The target is an HTH marR-type domain-containing protein from Prolixibacter.

Target sequence: MRIPKSLDDNLIFQLGAIARKVHQHVENVFRKENLDLTPEQFSLLTILWYNEGISIKELADRSQRDKTTISRVVNNMIKRDLIRRLDNMDDKRAKRIFLTDHGRNLQDQLVMLSGEIYVQALGNLSDEELDRTLEVLQKIENNLSDNSES

Starting minibinder: MISFREFAEELFEQAVKQAKERAEESGGSEEALLKLIAAALALIGFALAYLVDWDEEERRRRR

Co-folded model of the target and the binder:
Amino acid sequence: MRIPKSLDDNLIFQLGAIARKVHQHVENVFRKENLDLTPEQFSLLTILWYNEGISIKELADRSQRDKTTISRVVNNMIKRDLIRRLDNMDDKRAKRIFLTDHGRNLQDQLVMLSGEIYVQALGNLSDEELDRTLEVLQKIENNLSDNSES
Amino acid sequence: MISFREFAEELFEQAVKQAKERAEESGGSEEALLKLIAAALALIGFALAYLVDWDEEERRRRR
């Protein structure tokens, strides 16, 4: 096993630094495009684009967040006309969450911007470079995982 | 209750399916289809990365 000789040679440091740079870049691109979305709102909106009509309980369960936190974020998204809440005729407590036209219309823009960021960050990498990088990252993840789950 | 990994895999599958449908509706080429799939998967990747960060902040606040 090689001992790192500098920060540039320290893979653990580099993984963290790159992740922070990617997140900051995404936020900057969204701000430039006047998409004033909090990270929580972006994450929940993305889930809802592919899982429209789920309840707050389901949304909390799938995001592994408590219902109070999810309800607060959902209420703020309703105030911004991103989503709307409809009553479940069979269970009033299981209100279902749907996109508004505004929330739905943001999907195409955010998908486009995400694709542009992806190409900017990774577009000049060869398939071999990507495959080897993903293999190394998966190996590191496996080294840190509880083997009883696999 | 499904795990976060299972949820993430379902989300990626749904995003790929939707991207394929959109590319077919537009009459797109194979290149356009691949670009749309890549963009949708990038969106999901960025969104899931925020969930990981959000979870870390939530744990700090609970302490």
């Amino acid at each position: 096993m090689r001992i790192p000789k500098s920060l540039d040679d320290n893979l653990i440091f580099q993984l963290g630094a790159i992740a922070r740079k990617v997140h900051q870049h995404v936020e900057n691109v969204f701000r430039k495009e006047n998409l004033d979305l909090t990270p929580e709102q972006f994450s929940l909106l993305t889930i809802l684009w592919y899982n429209e009509g789920i309840s707050i309980k389901e949304l909390a369960d799938r995001s592994q967040r408590d219902k109070t936190t999810i309800s607060r974020v959902v209420n703020n998204m309703i105030k911004r006309d991103l989503i709307r809440r409809l009553d479940n005729m069979d269970d009033k407590r299981a209100k279902r969450i749907f996109l508004t036209d505004h929330g739905r219309n943001l999907q195409d823009q955010l998908v486009m911007l995400s694709g542009e960021i992806y190409v900017q960050a990774l577009g000049n990498l060869s398939d071999e470079e990507l495959d080897r990088t993903l293999e190394v990252l998966q190996k590191i993840e496996n080294n840190l995982s509880d083997n009883s789950e696999s | 209750m499904i795990s976060f990994r299972e949820f993430a895999e379902e989300l990626f599958e749904q995003a790929v399916k939707q991207a394929k449908e959109r590319a077919e509706e537009s009459g797109g080429s194979e290149e356009a289809l691949l670009k749309l799939i890549a963009a949708a998967l990038a969106l999901i990747g960025f969104a899931l990365a925020y969930l990981v960060d959000w979870d870390e902040e939530e744990r700090r606040r609970r302490r």

Nothing here was measured: all structures and effects on binding are computed predictions.

## Mutant 1

After A39Y, F46L, Y50F and E58D, the modelled interface is about as stable as before, so the parent sequence stays. On the binder's second helix, Tyr39 reaches beyond target Val111 to Met112 and Gly115, Leu46 trades target Val22 for Tyr118, and Phe50 adds target His23, Val26 and Phe42 to its Pro39 contact. Binder Asp58 swaps a hydrogen bond to target Thr69 for a salt bridge with Arg72. Gains and losses may cancel.

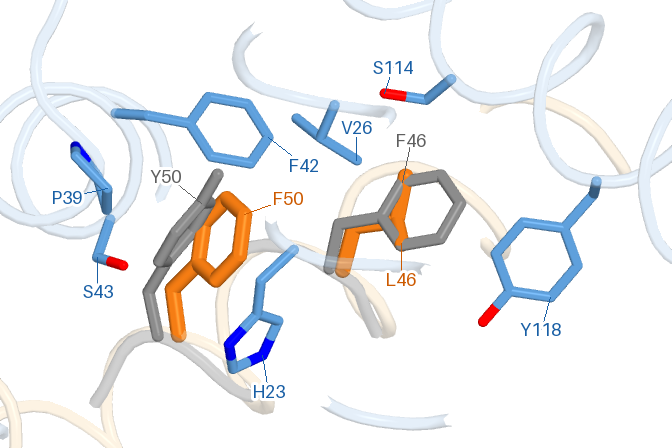
F46L and Y50F, with old side chains in gray, new ones in orange, and target residues including Val26 and Phe42 in blue. Throughout, dashed lines are the polar contacts of just the one model drawn; some don't hold up in repeat predictions, and the text doesn't count them.

## Mutant 2

After R22T and A47L, the binder is predicted to hold the target more loosely than the parent sequence does. No reliable pose emerges. Threonine cannot keep binder Arg22's salt bridge to target Asp108, and leucine may crowd target Phe42 and Thr46, where binder Ala47 sits.

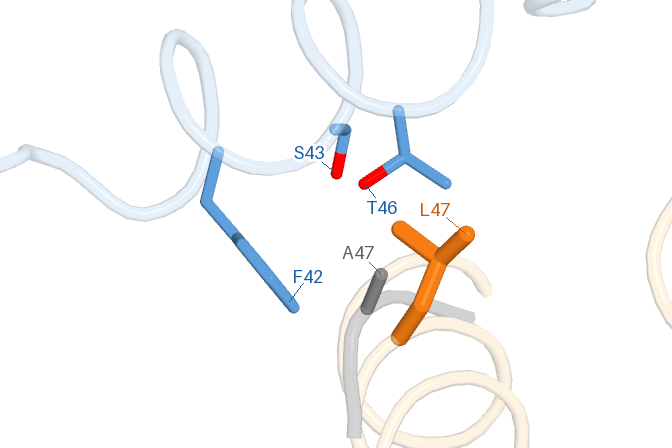
A47L beside target Phe42, Ser43 and Thr46.

## Mutant 3

The F4Y, L11R, R22Y and R62K mutant is computed to bind less strongly than the parent sequence. Its placement is uncertain. Possible costs include a charge where binder Leu11 lies against target Tyr50, and loss of the salt bridge to target Asp108.

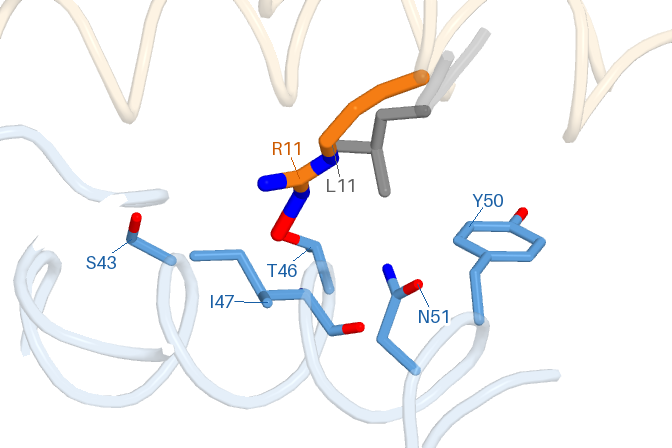
L11R near target Ile47, Tyr50 and Asn51.

## Mutant 4

The model suggests that I44Q and W54L lower affinity, and it cannot place the mutant reliably. In the parent sequence, Ile44 touches target Tyr50, while Trp54 spans target Glu40, Arg65, Thr69 and Val73. Glutamine is more polar than isoleucine, and leucine probably covers less surface than tryptophan.

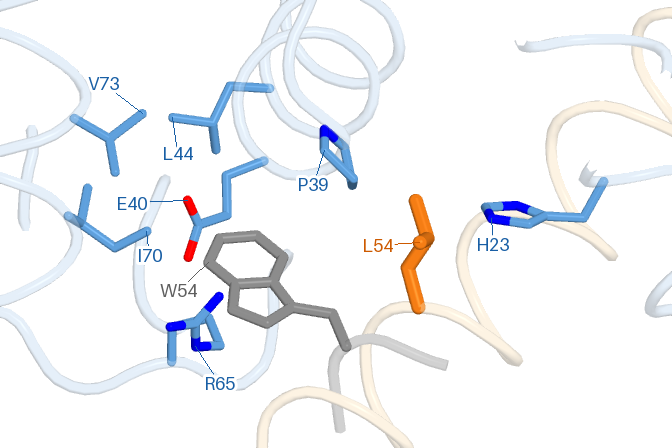
W54L among target Glu40, Arg65 and Val73.

## Mutant 5

With F7P and L43I, the binder is expected to rank below the parent sequence. Its contacts are unresolved. Proline may distort the first helix, where binder Phe7 meets target Ile47 and Arg62. Isoleucine, branched near the backbone, may fit poorly where binder Leu43 nestles among target Phe42, Trp49 and Leu110.

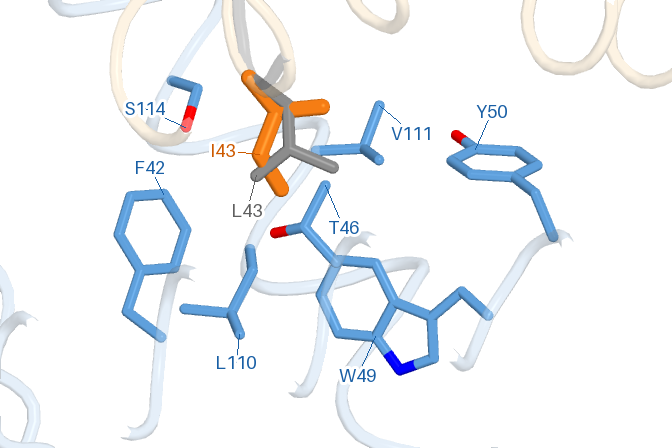
L43I among target Phe42, Trp49 and Leu110.

## Mutant 6

In the prediction, the A15V and W54K mutant seems to bind less strongly than the parent sequence. The geometry is unclear, but valine adds bulk where binder Ala15 meets target Tyr50, and lysine replaces a broad ring with a positive charge near target Arg65.

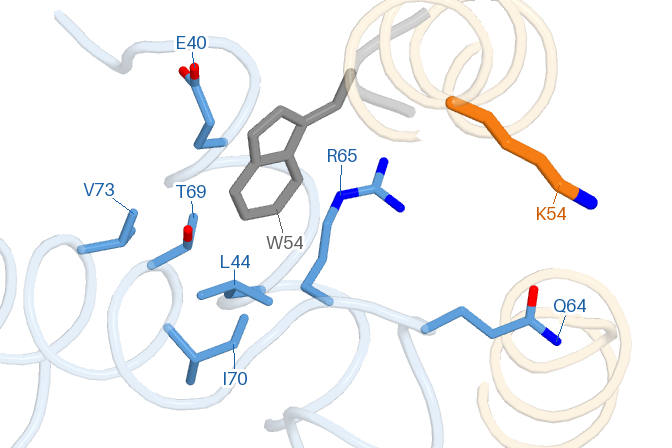
W54K laid onto the earlier design's pose, with target Glu40, Arg65 and Val73.

## Mutant 7

The modelled interface after L43F and A47M is plausibly less stable. Both substitutions enlarge binder side chains that face target Phe42 and Thr46. Crowding is a reasonable inference, though there is no dependable structure to check it against.

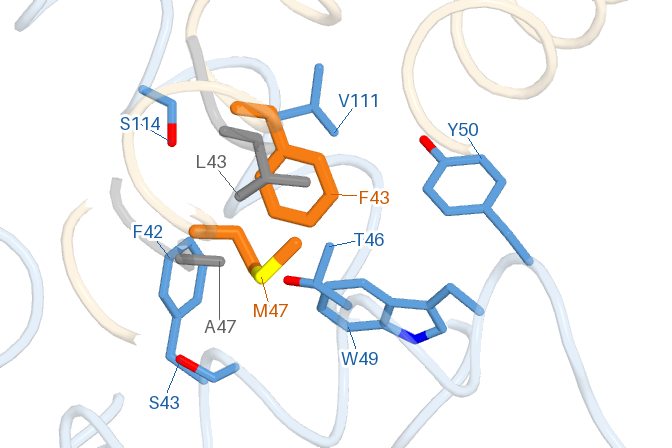
L43F and A47M with target Phe42, Thr46 and Trp49.

## Mutant 8

After A47D, the binder's predicted grip is looser than that of the parent sequence. Binder Ala47 rests against target Phe42 and Thr46, with a backbone hydrogen bond to target Ser43. The new pose is uncertain, but burying a carboxylate here would probably cost it the water it needs.

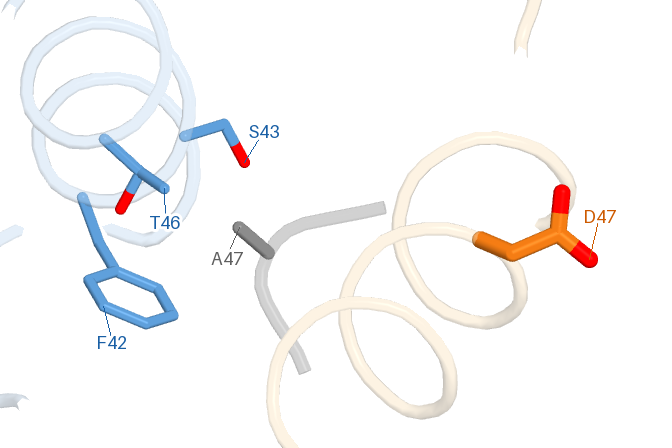
A47D laid onto the earlier design's pose, with target Phe42, Ser43 and Thr46.

## Mutant 9

The I44L and D53T mutant is computed to bind about as strongly as the parent sequence and is not kept. Binder Leu44 leaves target Tyr50 and only grazes Thr46, while binder Thr53 loses the hydrogen bond to target His23. Neither contact looks essential, although binder Glu58 also escapes the like charge of target Asp66, which could compensate.

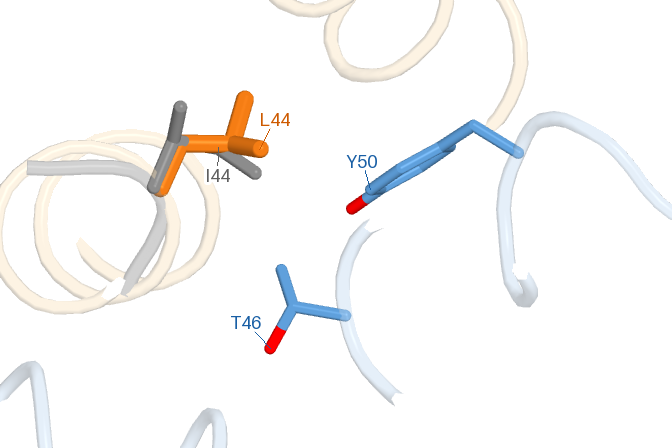
I44L with target Thr46 and Tyr50.

## Mutant 10

The model suggests that A38L and D53E raise affinity, and both enter the parent sequence. Binder Leu38 reaches target Tyr118, where alanine made no lasting contact. Binder Glu53 merely brushes target His23 instead of hydrogen bonding, and binder Glu58 no longer sits near target Asp66. The added hydrophobic packing is a plausible cause, but neither substitution is tested alone.

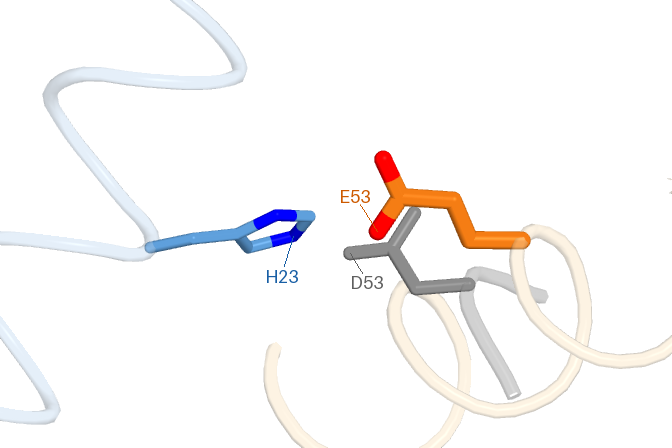
D53E beside target His23.

## Mutant 11

With L51Y, the binder is predicted to rank below the parent sequence. Binder Leu51 fits against target Ser43 and Ser63 and makes a backbone hydrogen bond to Arg65. The mutant has no settled pose; a long, rigid ring may be too large for this spot.

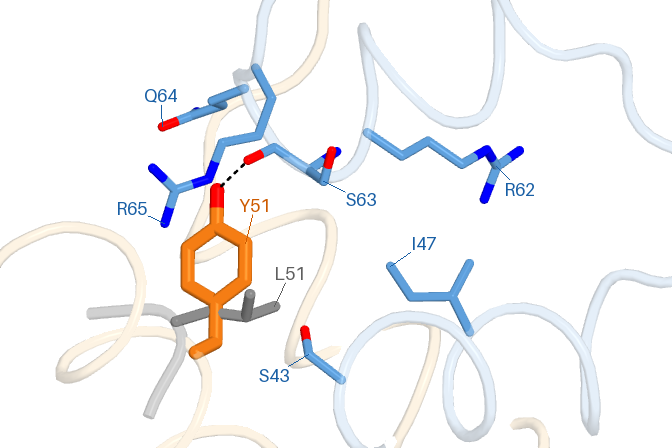
L51Y near target Ser43, Ser63 and Arg65.

## Mutant 12

As modelled, the F7H and L43Q mutant appears to bind less strongly than the parent sequence. Its arrangement is unresolved. Both substitutions make packing residues more polar, and glutamine seems ill suited to the largely hydrophobic target pocket around Phe42, Trp49 and Leu110.

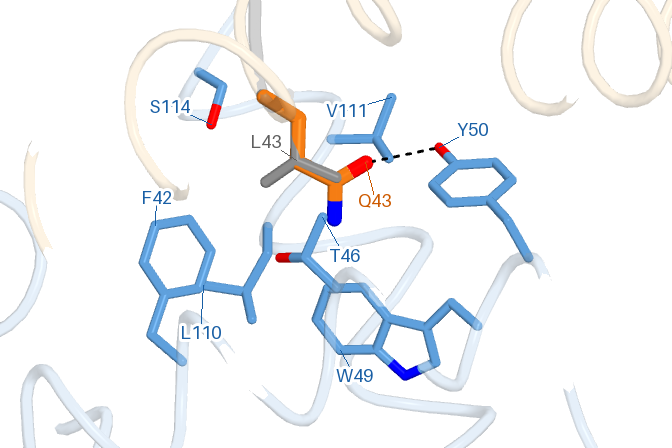
L43Q among target Phe42, Trp49 and Leu110.

## Mutant 13

After L43E and L51M, the predicted interface is less stable, with no trustworthy pose. Glutamate would bring a charge into the same hydrophobic pocket. Methionine, replacing the leucine against target Ser43 and Ser63, is chemically the milder change but may contribute.

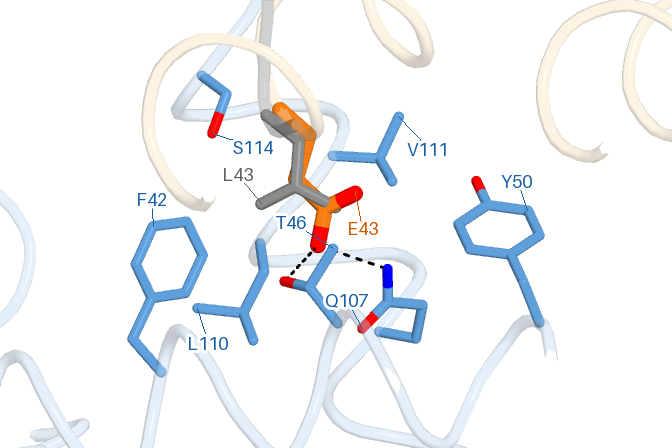
L43E among target Phe42, Leu110 and Val111.

## Mutant 14

After A42L and E53Q, the binder is expected to hold on more loosely than the parent sequence. The new contacts are uncertain. Binder Ala42 lies against target Ser114 and Tyr118, where leucine may not fit, while glutamine removes a charge that only skims target His23.

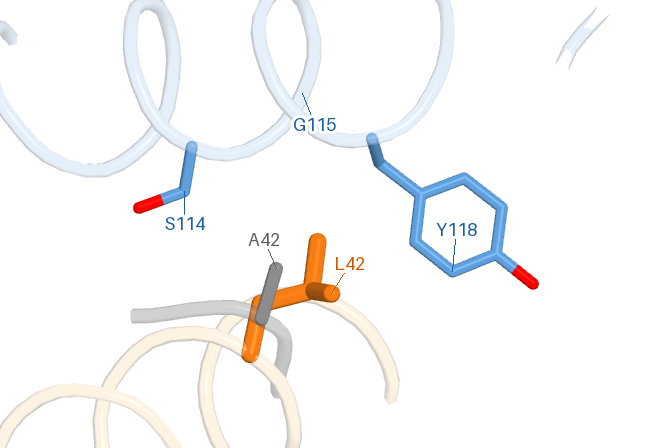
A42L beside target Ser114, Gly115 and Tyr118.

## Mutant 15

The F7L mutant is computed to bind more strongly and becomes the parent sequence. Binder Leu7 retains the contacts with target Ile47 and Arg62. Nearby, binder Met1 now touches target Gln64, and binder Ile2 gains packing against target Arg62 and a backbone hydrogen bond to Gln64, although binder Leu43 loses target Thr46. The smaller side chain may let the binder's N-terminus settle closer.

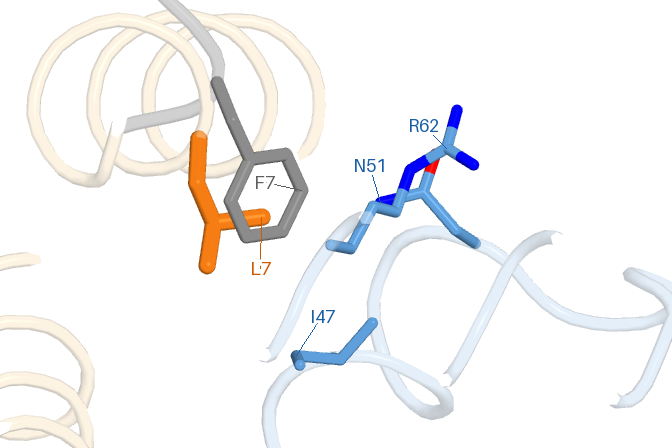
F7L with target Ile47, Asn51 and Arg62.

## Mutant 16

The model suggests that A39Y, A49F, D55I and E57R leave affinity higher, and all are carried forward. Binder Tyr39 extends from target Val111 across Met112, Gly115 and Val119, and binder Phe49 firms up a marginal contact with target His23. Binder Ile55 gives up a salt bridge to target Arg65 and leans on Gln64, while binder Arg57 forms a new one with target Glu40.

Together these apparently outweigh a new like-charge approach between binder Arg62 and target Arg65. A39Y also appears in the neutral first mutant, so it cannot be credited alone.

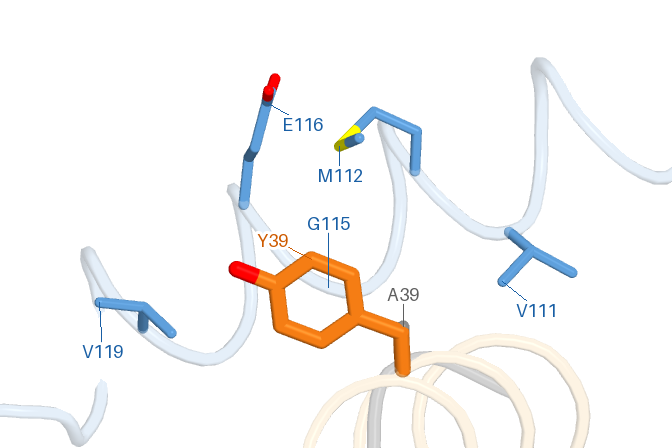
A39Y over target Val111, Met112, Gly115 and Val119.

## Mutant 17

With K35R and Y50F, the binder is predicted to rank above the parent sequence, and both are kept. Neither residue at binder position 35 makes a steady target contact. Binder Phe50 loses tyrosine's hydrogen bond to the target His23 backbone but still lies against His23, Val26, Pro39 and Phe42. Binder Leu43 gains target Thr46 and Tyr50, binder Phe49 gains target Ala19, and binder Ile55 leaves target Gln64.

A nonpolar ring may suit this mostly hydrophobic patch, but Y50F is never isolated and brings no net gain in the first mutant's combination.

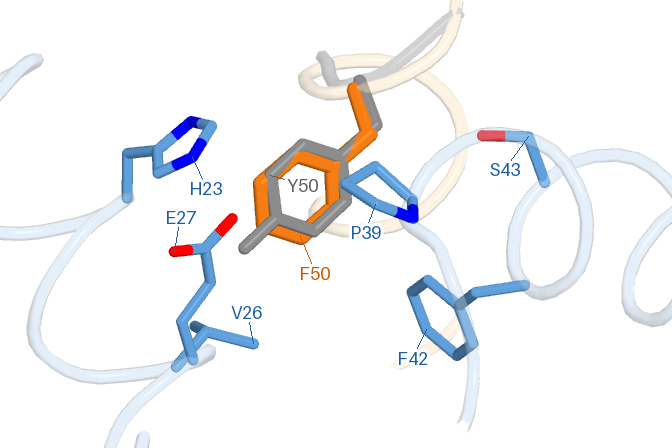
Y50F among target His23, Val26, Pro39 and Phe42.

## Mutant 18

In the model, the A47W mutant seems to bind far less strongly than the parent sequence. Binder Trp47 touches target Ser43, Thr46 and Ile47 and hydrogen bonds to the Ser43 backbone, but loses Phe42. Binder Ile2, Leu7 and Leu11 lose their packing against target Arg62, Ile47 and Tyr50, respectively. The large ring probably wedges the first helix away.

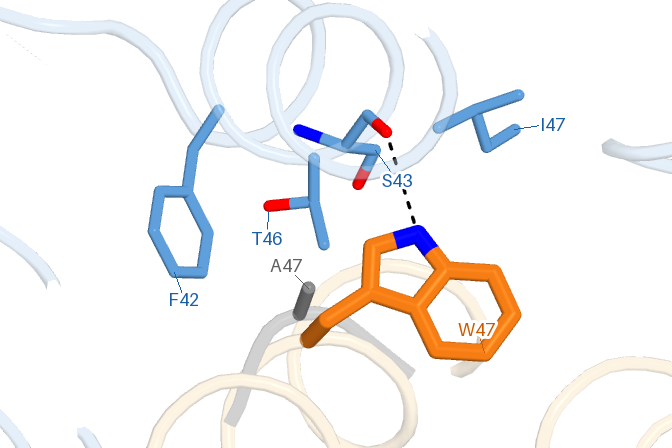
A47W against target Phe42, Ser43, Thr46 and Ile47.

## Final design and target preferences

Mutant 17 is the best design and is predicted to bind far better than the start. It carries F7L, K35R, A38L, A39Y, A49F, Y50F, D53E, D55I and E57R.

Final sequence: MISFRELAEELFEQAVKQAKERAEESGGSEEALLRLILYALALIGFALFFLVEWIERERRRRR

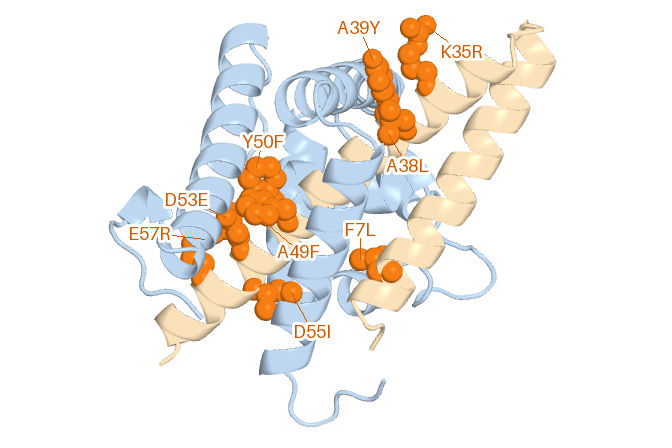
The final complex, with the target in pale blue, the binder in pale orange and side chains that differ from the start as orange spheres.

The predictions favor a hydrophobic face on the binder's second helix: Leu43 in the pocket of target Phe42, Trp49 and Leu110, Phe46 and Phe50 against target Val26 and Phe42, and a broad Trp54 reaching target Val73. Among these, binder position 47 does best as alanine, with Ala42 probably also needing to stay small and Leu51 preferred over tyrosine.

Around that core, the favored combinations place larger side chains at binder positions 38, 39 and 49 and pair Arg57 with target Glu40. On the first helix, leucine is favored over phenylalanine at position 7, while binder Leu11 and Ala15 cover target Tyr50, and binder Glu10 and Arg22 keep salt bridges to target Arg62 and Asp108.

The predictions argue most directly against bulk or negative charge at binder position 47. Every mutant replacing binder Arg22, Leu43 or Trp54 also fares worse, though always alongside other substitutions.